Q: What chemical problem does this site on the DUF6998 domain-containing protein pose?

A: It offers exposed strands and loops rich in serine, asparagine and glutamine, flanked by lysines and arginines, with only a little nonpolar surface. A binder has to compete with water for those polar groups while fitting the shape around them. All structures and binding changes discussed here are computed, and none is measured.

Q: The target sequence is: MMDHDKFRALIKQLYATVNELEAMFPGRNFTPDGHMVGSLGECLVADAYNLELKTASNKGYDAVTETGLEVEVKATQSNSVAFRSQPQHTIIIKILRDGTFEEIYNGPGALVWEQIEGKRLPSNGQFQVSLNKLRRLNQTVAQADRVPRAI
The starting design, a 71-residue minibinder, is: SLQEELDSEIEDYDELADQPGVYPEELLAEFFEQLSTGKEALRNGDRRTARRARERGRRIKREAIARRAAQ

This is the structural model for those sequences.
């Protein structure tokens, strides 16, 4: 069984360390990147929404609810996220400087995908969506279509 | 920062693209292409490519706005 209190304390400590390094070396960025920020996001969401994490080899989604709903997690420390394909459900978070997070979107992937219907996608196959657009879209998601937050 | 500037441009794209028929679609698609290129370049640590993509994106955005006004 995961020690949720220890996990949350470790995340808080990680971001405290990042903030101290950036204070020591102004202008340099020490925030997690690459696979680390992805893993942090997946773990933060699994903890907060009581999800079962899937292994990295499980393509198409990162976690699953108790009822089998497949969830793709996206995490950012900035103001946009990218999509390559339509998930069944997506939870998008912004990780804050204190190691907590803001829920940006929690709802069907189809609703996000409707935003790009009929538009030409970029040549690299990834379309970017601003967090503000996702926040507005989140307001339209029916409560029954959200994954409940455990904490 | 360059990440913040690219994210701000993505916000601008979203606002322009949410107005169907107002801006030339081909220019919006080119703008979107540069933003996607720039974000990918930043993720890969290629800051020079990301800066060029942002600069090209901003020029395309200005042209799209100008061509809307000319209609």
How do they meet?

A: The binder's first helix runs past target Ser78 to Ser80 and Gln128 to Lys133, and its second faces the stretch from Arg120 to Gln128. Any residue numbered above 71 is the target's. Each mutant is compared with the parent, the best design so far.

Q: What does Lys39→Arg do in the binder's second helix?

A: It is predicted to be severely damaging. Lys39 hydrogen-bonds to target Ser80 and rests against Gln128, whereas the mutant cannot be placed reliably on the target. The charge is unchanged, so the broader guanidinium group may be hard to accommodate.

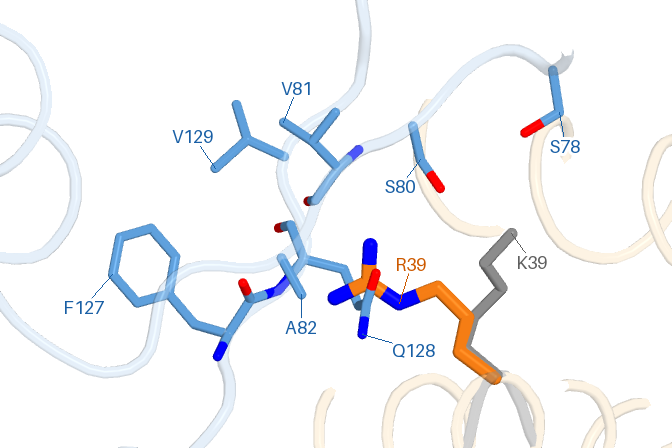
Lys39→Arg overlaid on the parent's pose near target Ser80 and Gln128, with the old side chain gray, the new one orange and target residues blue. These views use one predicted model apiece and draw its polar contacts as dashes; the discussion ignores those that don't recur across predictions.

Q: And Lys39→Leu?

A: The calculation strongly disfavors it. Leucine still meets target Gln128 but cannot hydrogen-bond to Ser80. Elsewhere, binder Ile10 loses Ser80, and Ser36 loses hydrogen bonds to Asn124 and the Gln126 backbone. A branched, nonpolar group may unsettle this polar patch.

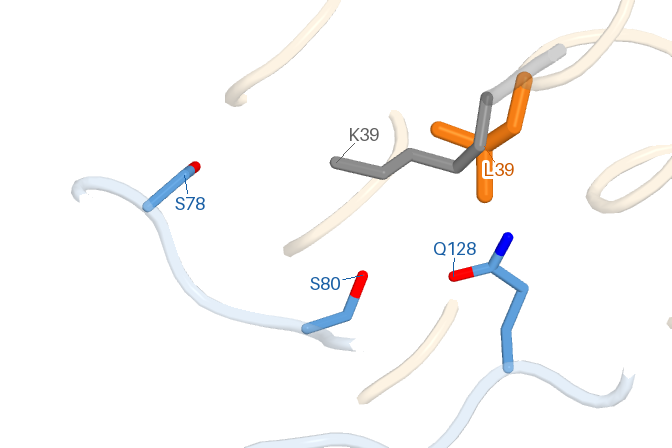
Lys39→Leu beside target Ser78, Ser80 and Gln128.

Q: What about Phe32→Trp, in the same helix?

A: This is expected to reduce affinity sharply. Phe32 nestles against target Pro122, Phe127 and Gln128, and with tryptophan no dependable binding arrangement emerges. The larger ring system probably exceeds the space available.

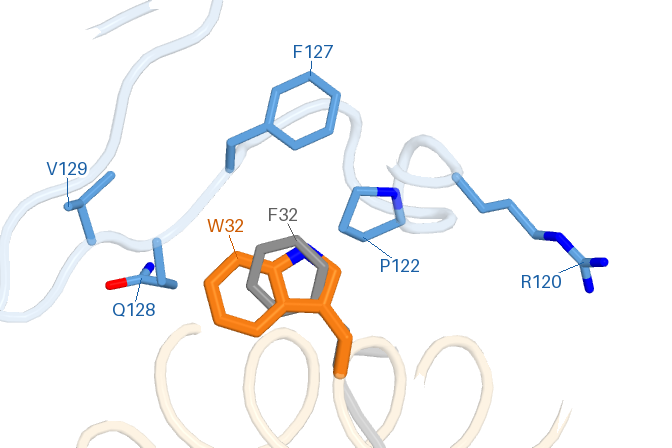
Phe32→Trp with target Pro122, Phe127 and Gln128.

Q: How does Arg43→Glu fare, farther along that helix?

A: It is predicted to be beneficial, and the mutant becomes the parent. Both side chains only graze target Gln126, and binder Ser36 actually loses a hydrogen bond to Asn124, so direct contacts do not explain the gain. Negative charge may simply suit this basic surface better.

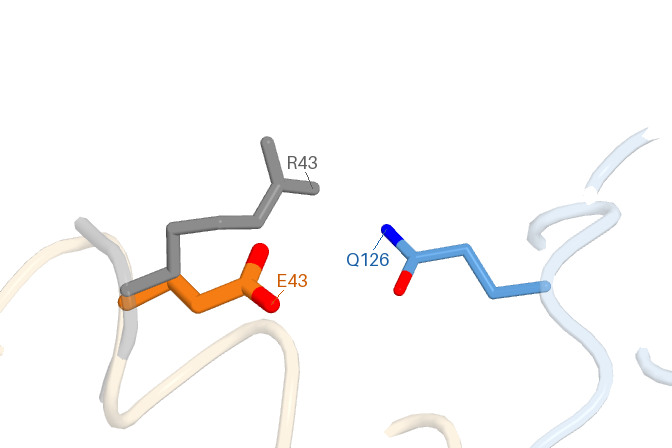
Arg43→Glu near target Gln126.

Q: In the first helix, what comes of Ile10→Val?

A: The change is predicted to be neutral, so the parent stays. Valine reaches the same target residues as isoleucine: Ser80, Gln128, Val129 and Ser130. Binder Ser36 regains its bond to Asn124, while Phe32 slips off Gln128. A slightly smaller branched side chain seems sufficient.

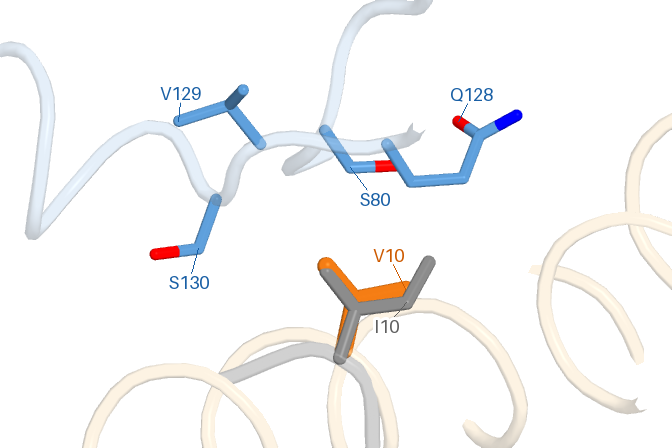
Ile10→Val against target Ser80, Gln128, Val129 and Ser130.

Q: What if Asp7→Gln and Asp18→Gln are combined in that helix?

A: The pair is predicted to be highly deleterious. In the parent, Asp7 hydrogen-bonds to target Ser78, Ser80 and the Asn79 backbone, and Asp18 forms salt bridges with Lys133 and Arg136. The mutant's placement is uncertain. Glutamine is longer and uncharged, which could disrupt either site, but the two effects cannot be separated.

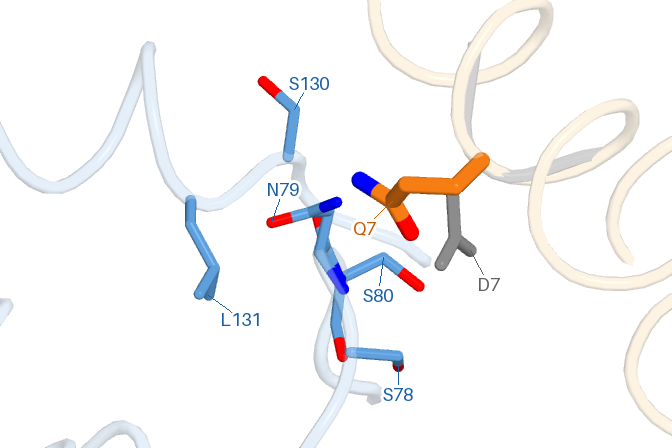
Asp7→Gln overlaid on the parent's pose, with target Ser78, Asn79 and Ser80.

Q: And Asp14→Thr in the first helix with Glu33→Gln in the second?

A: Together they are heavily disfavored by the calculation. Asp14 hydrogen-bonds to the side chain and backbone of target Ser130 and lies against Lys133, while Glu33 bonds to Ser123 in the same way. The mutant yields no trustworthy complex. Both mutations remove a carboxylate, and neither can be blamed individually.

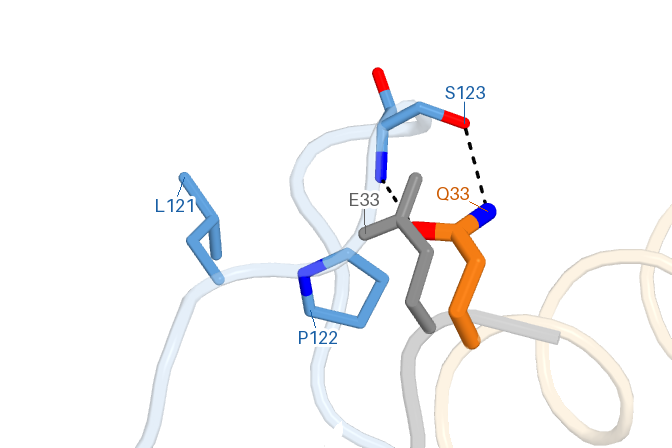
Glu33→Gln beside target Leu121, Pro122 and Ser123.

Q: How about Asp7→Glu with Lys39→Phe?

A: This mutant is expected to reduce affinity. Glu7 keeps the aspartate's hydrogen bonds, while Phe39 touches target Gln128 without bonding to Ser80. Binder Glu43 gains a salt bridge to Arg84, but Ile10, Glu11 and Phe32 each give up some packing. The leucine result makes Phe39 a plausible cause, though it is not isolated.

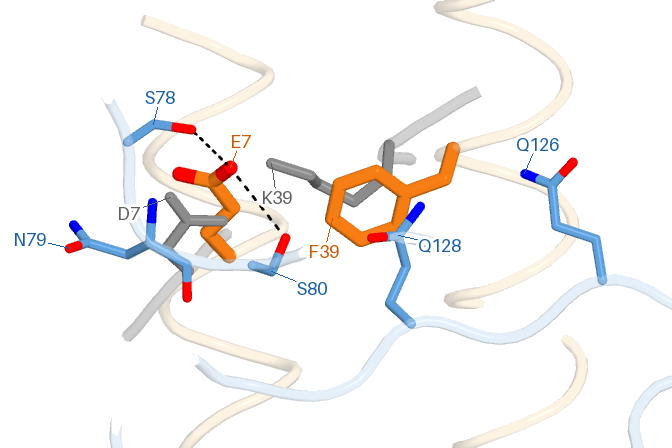
Asp7→Glu and Lys39→Phe with target Ser78, Asn79, Ser80 and Gln128.

Q: What happens with Gln3→Ile, near the binder's start, and Glu40→Arg in the second helix?

A: They are predicted to be tolerated, with no real gain, and are not kept. Either residue at position 3 merely brushes target Ser78. Arg40 gives up glutamate's hydrogen bond to Asn124 and sits near the like charge of Arg84. Gains elsewhere, such as a bond from binder Asp7 to the Ser80 backbone, may compensate.

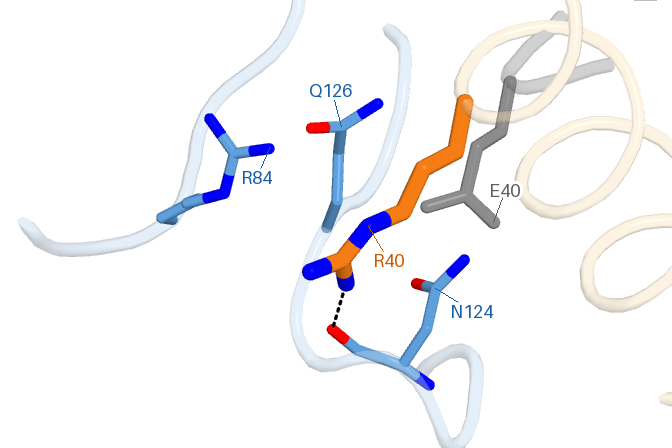
Glu40→Arg near target Arg84, Asn124 and Gln126.

Q: And Glu15→Asp in the first helix with Thr37→Gln in the second?

A: The calculation favors this pair, and both pass into the new parent. Glu15 has no lasting target contact, whereas the shorter Asp15 forms a salt bridge with Arg136, and binder Asp18 shifts from Arg136 to Lys119. Gln37 loses threonine's faint contact with Asn124. Better charge pairing is a reasonable explanation, but neither mutation is assessed alone.

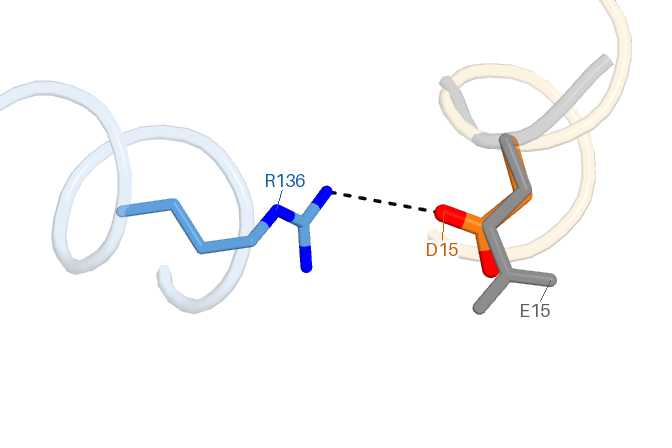
Glu15→Asp beside target Arg136.

Q: What does Ser36→Arg do in the middle of the second helix?

A: A large loss of affinity is expected. In this parent the small serine sits against target Pro122, and the arginine mutant finds no convincing fit. A long side chain probably crowds the loop, and its positive charge may add to the cost.

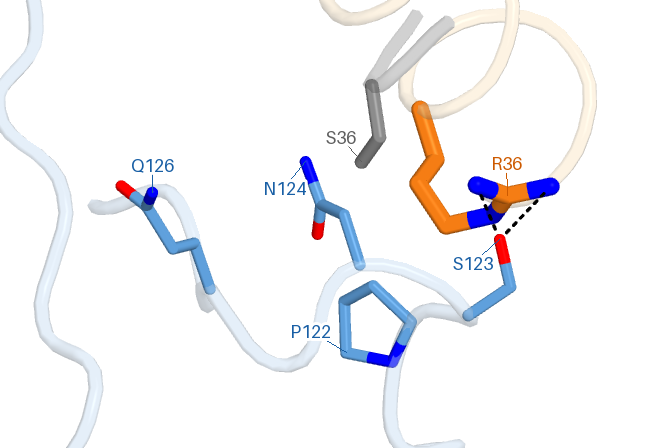
Ser36→Arg with target Pro122, Ser123, Asn124 and Gln126.

Q: Returning to position 32, what about Phe32→Gln?

A: It is predicted to be advantageous and is carried forward. Glutamine preserves the ring's contacts with target Pro122, Phe127 and Gln128 and adds a hydrogen bond to the Gln128 backbone. Binder Tyr13 now reaches Phe127, and Asp18 returns from Lys119 to Arg136. The slimmer amide apparently fills the space while satisfying a backbone group that phenylalanine cannot.

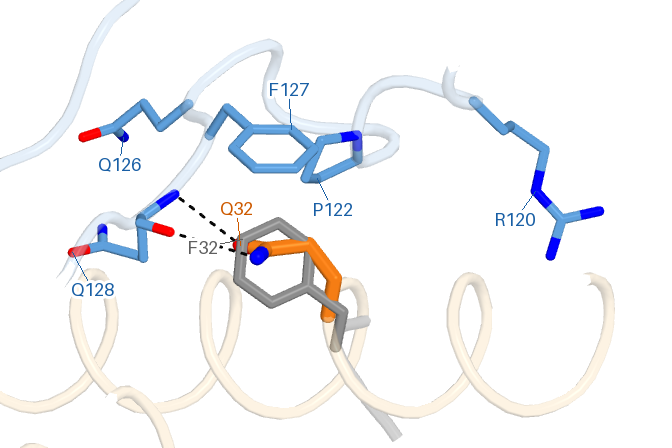
Phe32→Gln against target Pro122, Phe127 and Gln128.

Q: How does Glu40→Ser compare with that parent?

A: The calculation neither favors nor disfavors it, and Glu40 remains. Glutamate lies against target Asn124 and hydrogen-bonds to it, while serine hardly reaches it. That bond seems to be worth little, perhaps because water can replace it.

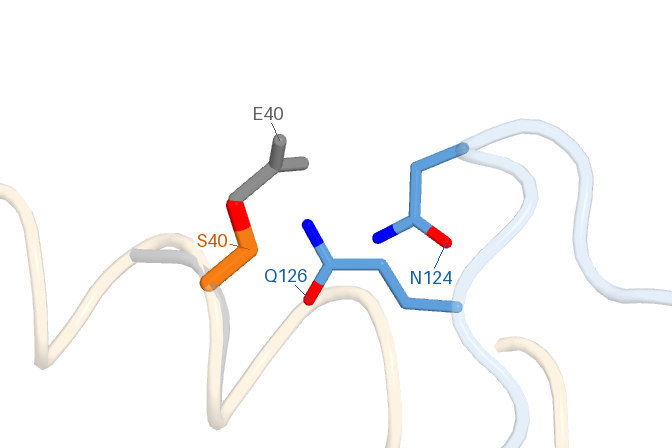
Glu40→Ser near target Asn124 and Gln126.

Q: And Ile10→Trp?

A: The predicted effect is very damaging. Isoleucine fits against target Ser80 and the strand from Gln128 to Ser130, but the tryptophan mutant has no reliable docked position. Since valine is tolerated, excess bulk is the likely problem.

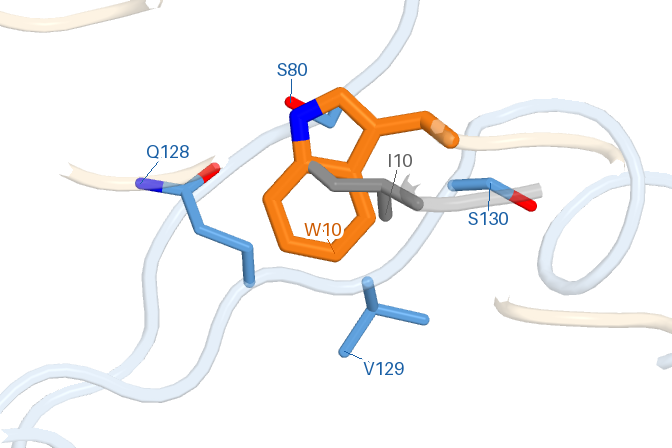
Ile10→Trp with target Ser80, Gln128, Val129 and Ser130.

Q: What comes of Asp14→Gly?

A: It is predicted to be neutral, leaving the parent unchanged. Glycine loses the hydrogen bonds to target Ser130 and the contact with Lys133, and binder Asp18 loses its bridge to Arg136. The contacts do not explain why this costs so little. The earlier double mutant may therefore suffer from threonine's shape or from Glu33→Gln, rather than from the missing aspartate.

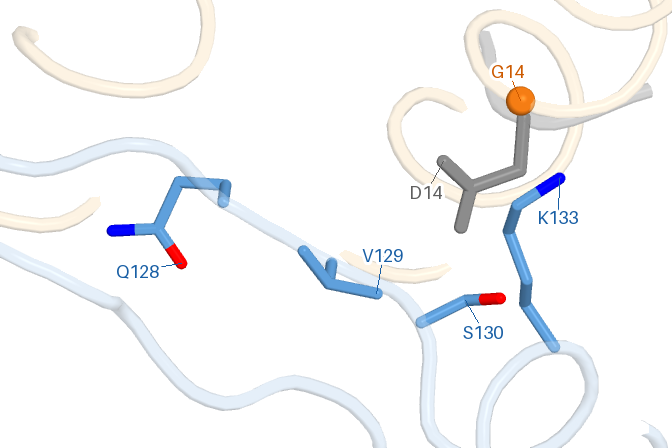
Asp14→Gly beside target Ser130 and Lys133.

Q: What about Ser36→Glu?

A: This is predicted to be deleterious. Serine here touches target Pro122 and hydrogen-bonds to Asn124 and the Gln126 backbone. Glutamate keeps a bond to Asn124, bonds to the Gln128 backbone and spreads over Gln126, Phe127 and Gln128, but binder Tyr13 and Gln32 both lose Phe127. With either charge disfavored, size looks like the constraint.

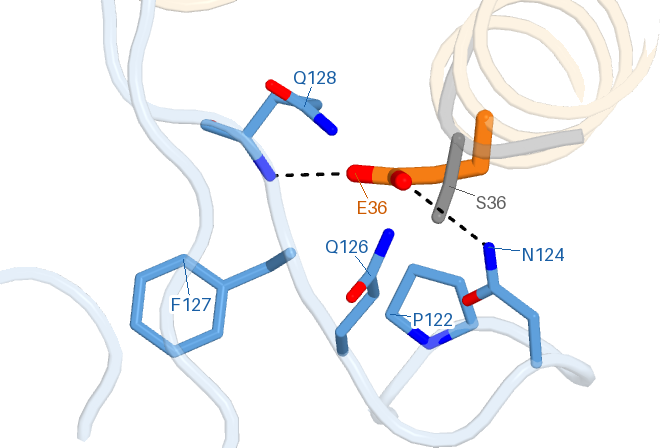
Ser36→Glu with target Pro122, Asn124, Gln126, Phe127 and Gln128.

Q: And Lys39→Ser?

A: Little change in affinity is expected, and Lys39 stays. Serine retains contact with target Gln128 without the hydrogen bond to Ser80. Neither that bond nor the charge seems essential in this parent, which suggests that arginine and leucine are disfavored for their shape or chemistry instead.

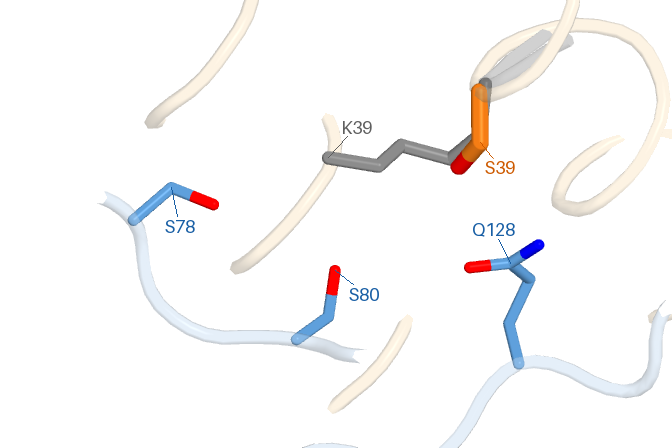
Lys39→Ser near target Ser78, Ser80 and Gln128.

Q: What does Glu40→Asn do?

A: It is predicted to be tolerated, without improving on the parent. Asparagine loses the hydrogen bond to target Asn124 and only skims that residue and Gln126. As with serine, the position appears permissive.

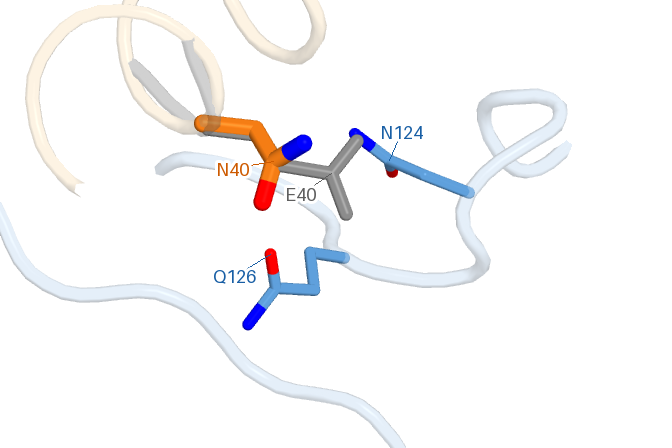
Glu40→Asn near target Asn124 and Gln126.

Q: Which design is best overall?

A: The one carrying Glu15→Asp, Phe32→Gln, Thr37→Gln and Arg43→Glu. The calculation favors it far above the start and models its interface with confidence.
Its sequence is: SLQEELDSEIEDYDDLADQPGVYPEELLAEFQEQLSQGKEALENGDRRTARRARERGRRIKREAIARRAAQ

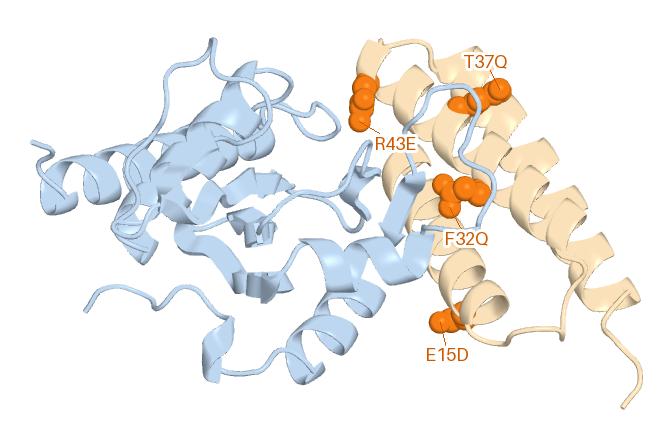
The whole final complex, with the target pale blue, the binder pale orange and side chains that differ from the start as orange spheres.

Q: So what does this target want from a binder?

A: The predictions favor a compact center. Binder position 10 suits a modest branched side chain, isoleucine or valine, against target Ser80 and Gln128 to Ser130. Position 32 suits glutamine, which lies against Pro122 and Phe127 while bonding to the Gln128 backbone. Position 36 suits a small serine beside the Pro122 to Gln126 loop.

Around that center they favor acidic residues: Asp7 at target Ser78 to Ser80, Glu33 at Ser123, and Asp15 and Asp18 facing the helix bearing Lys133 and Arg136, although these positions are only changed in pairs. Glutamate also beats arginine at position 43. By contrast, the hydrogen bonds from binder Asp14, Lys39 and Glu40 each appear dispensable.

The predictions argue against tryptophan at 10 or 32, long charged side chains at 36, and arginine, leucine or possibly phenylalanine at 39, where lysine or serine serves. On this surface, an added contact appears to help only if the neighboring side chains keep their fit.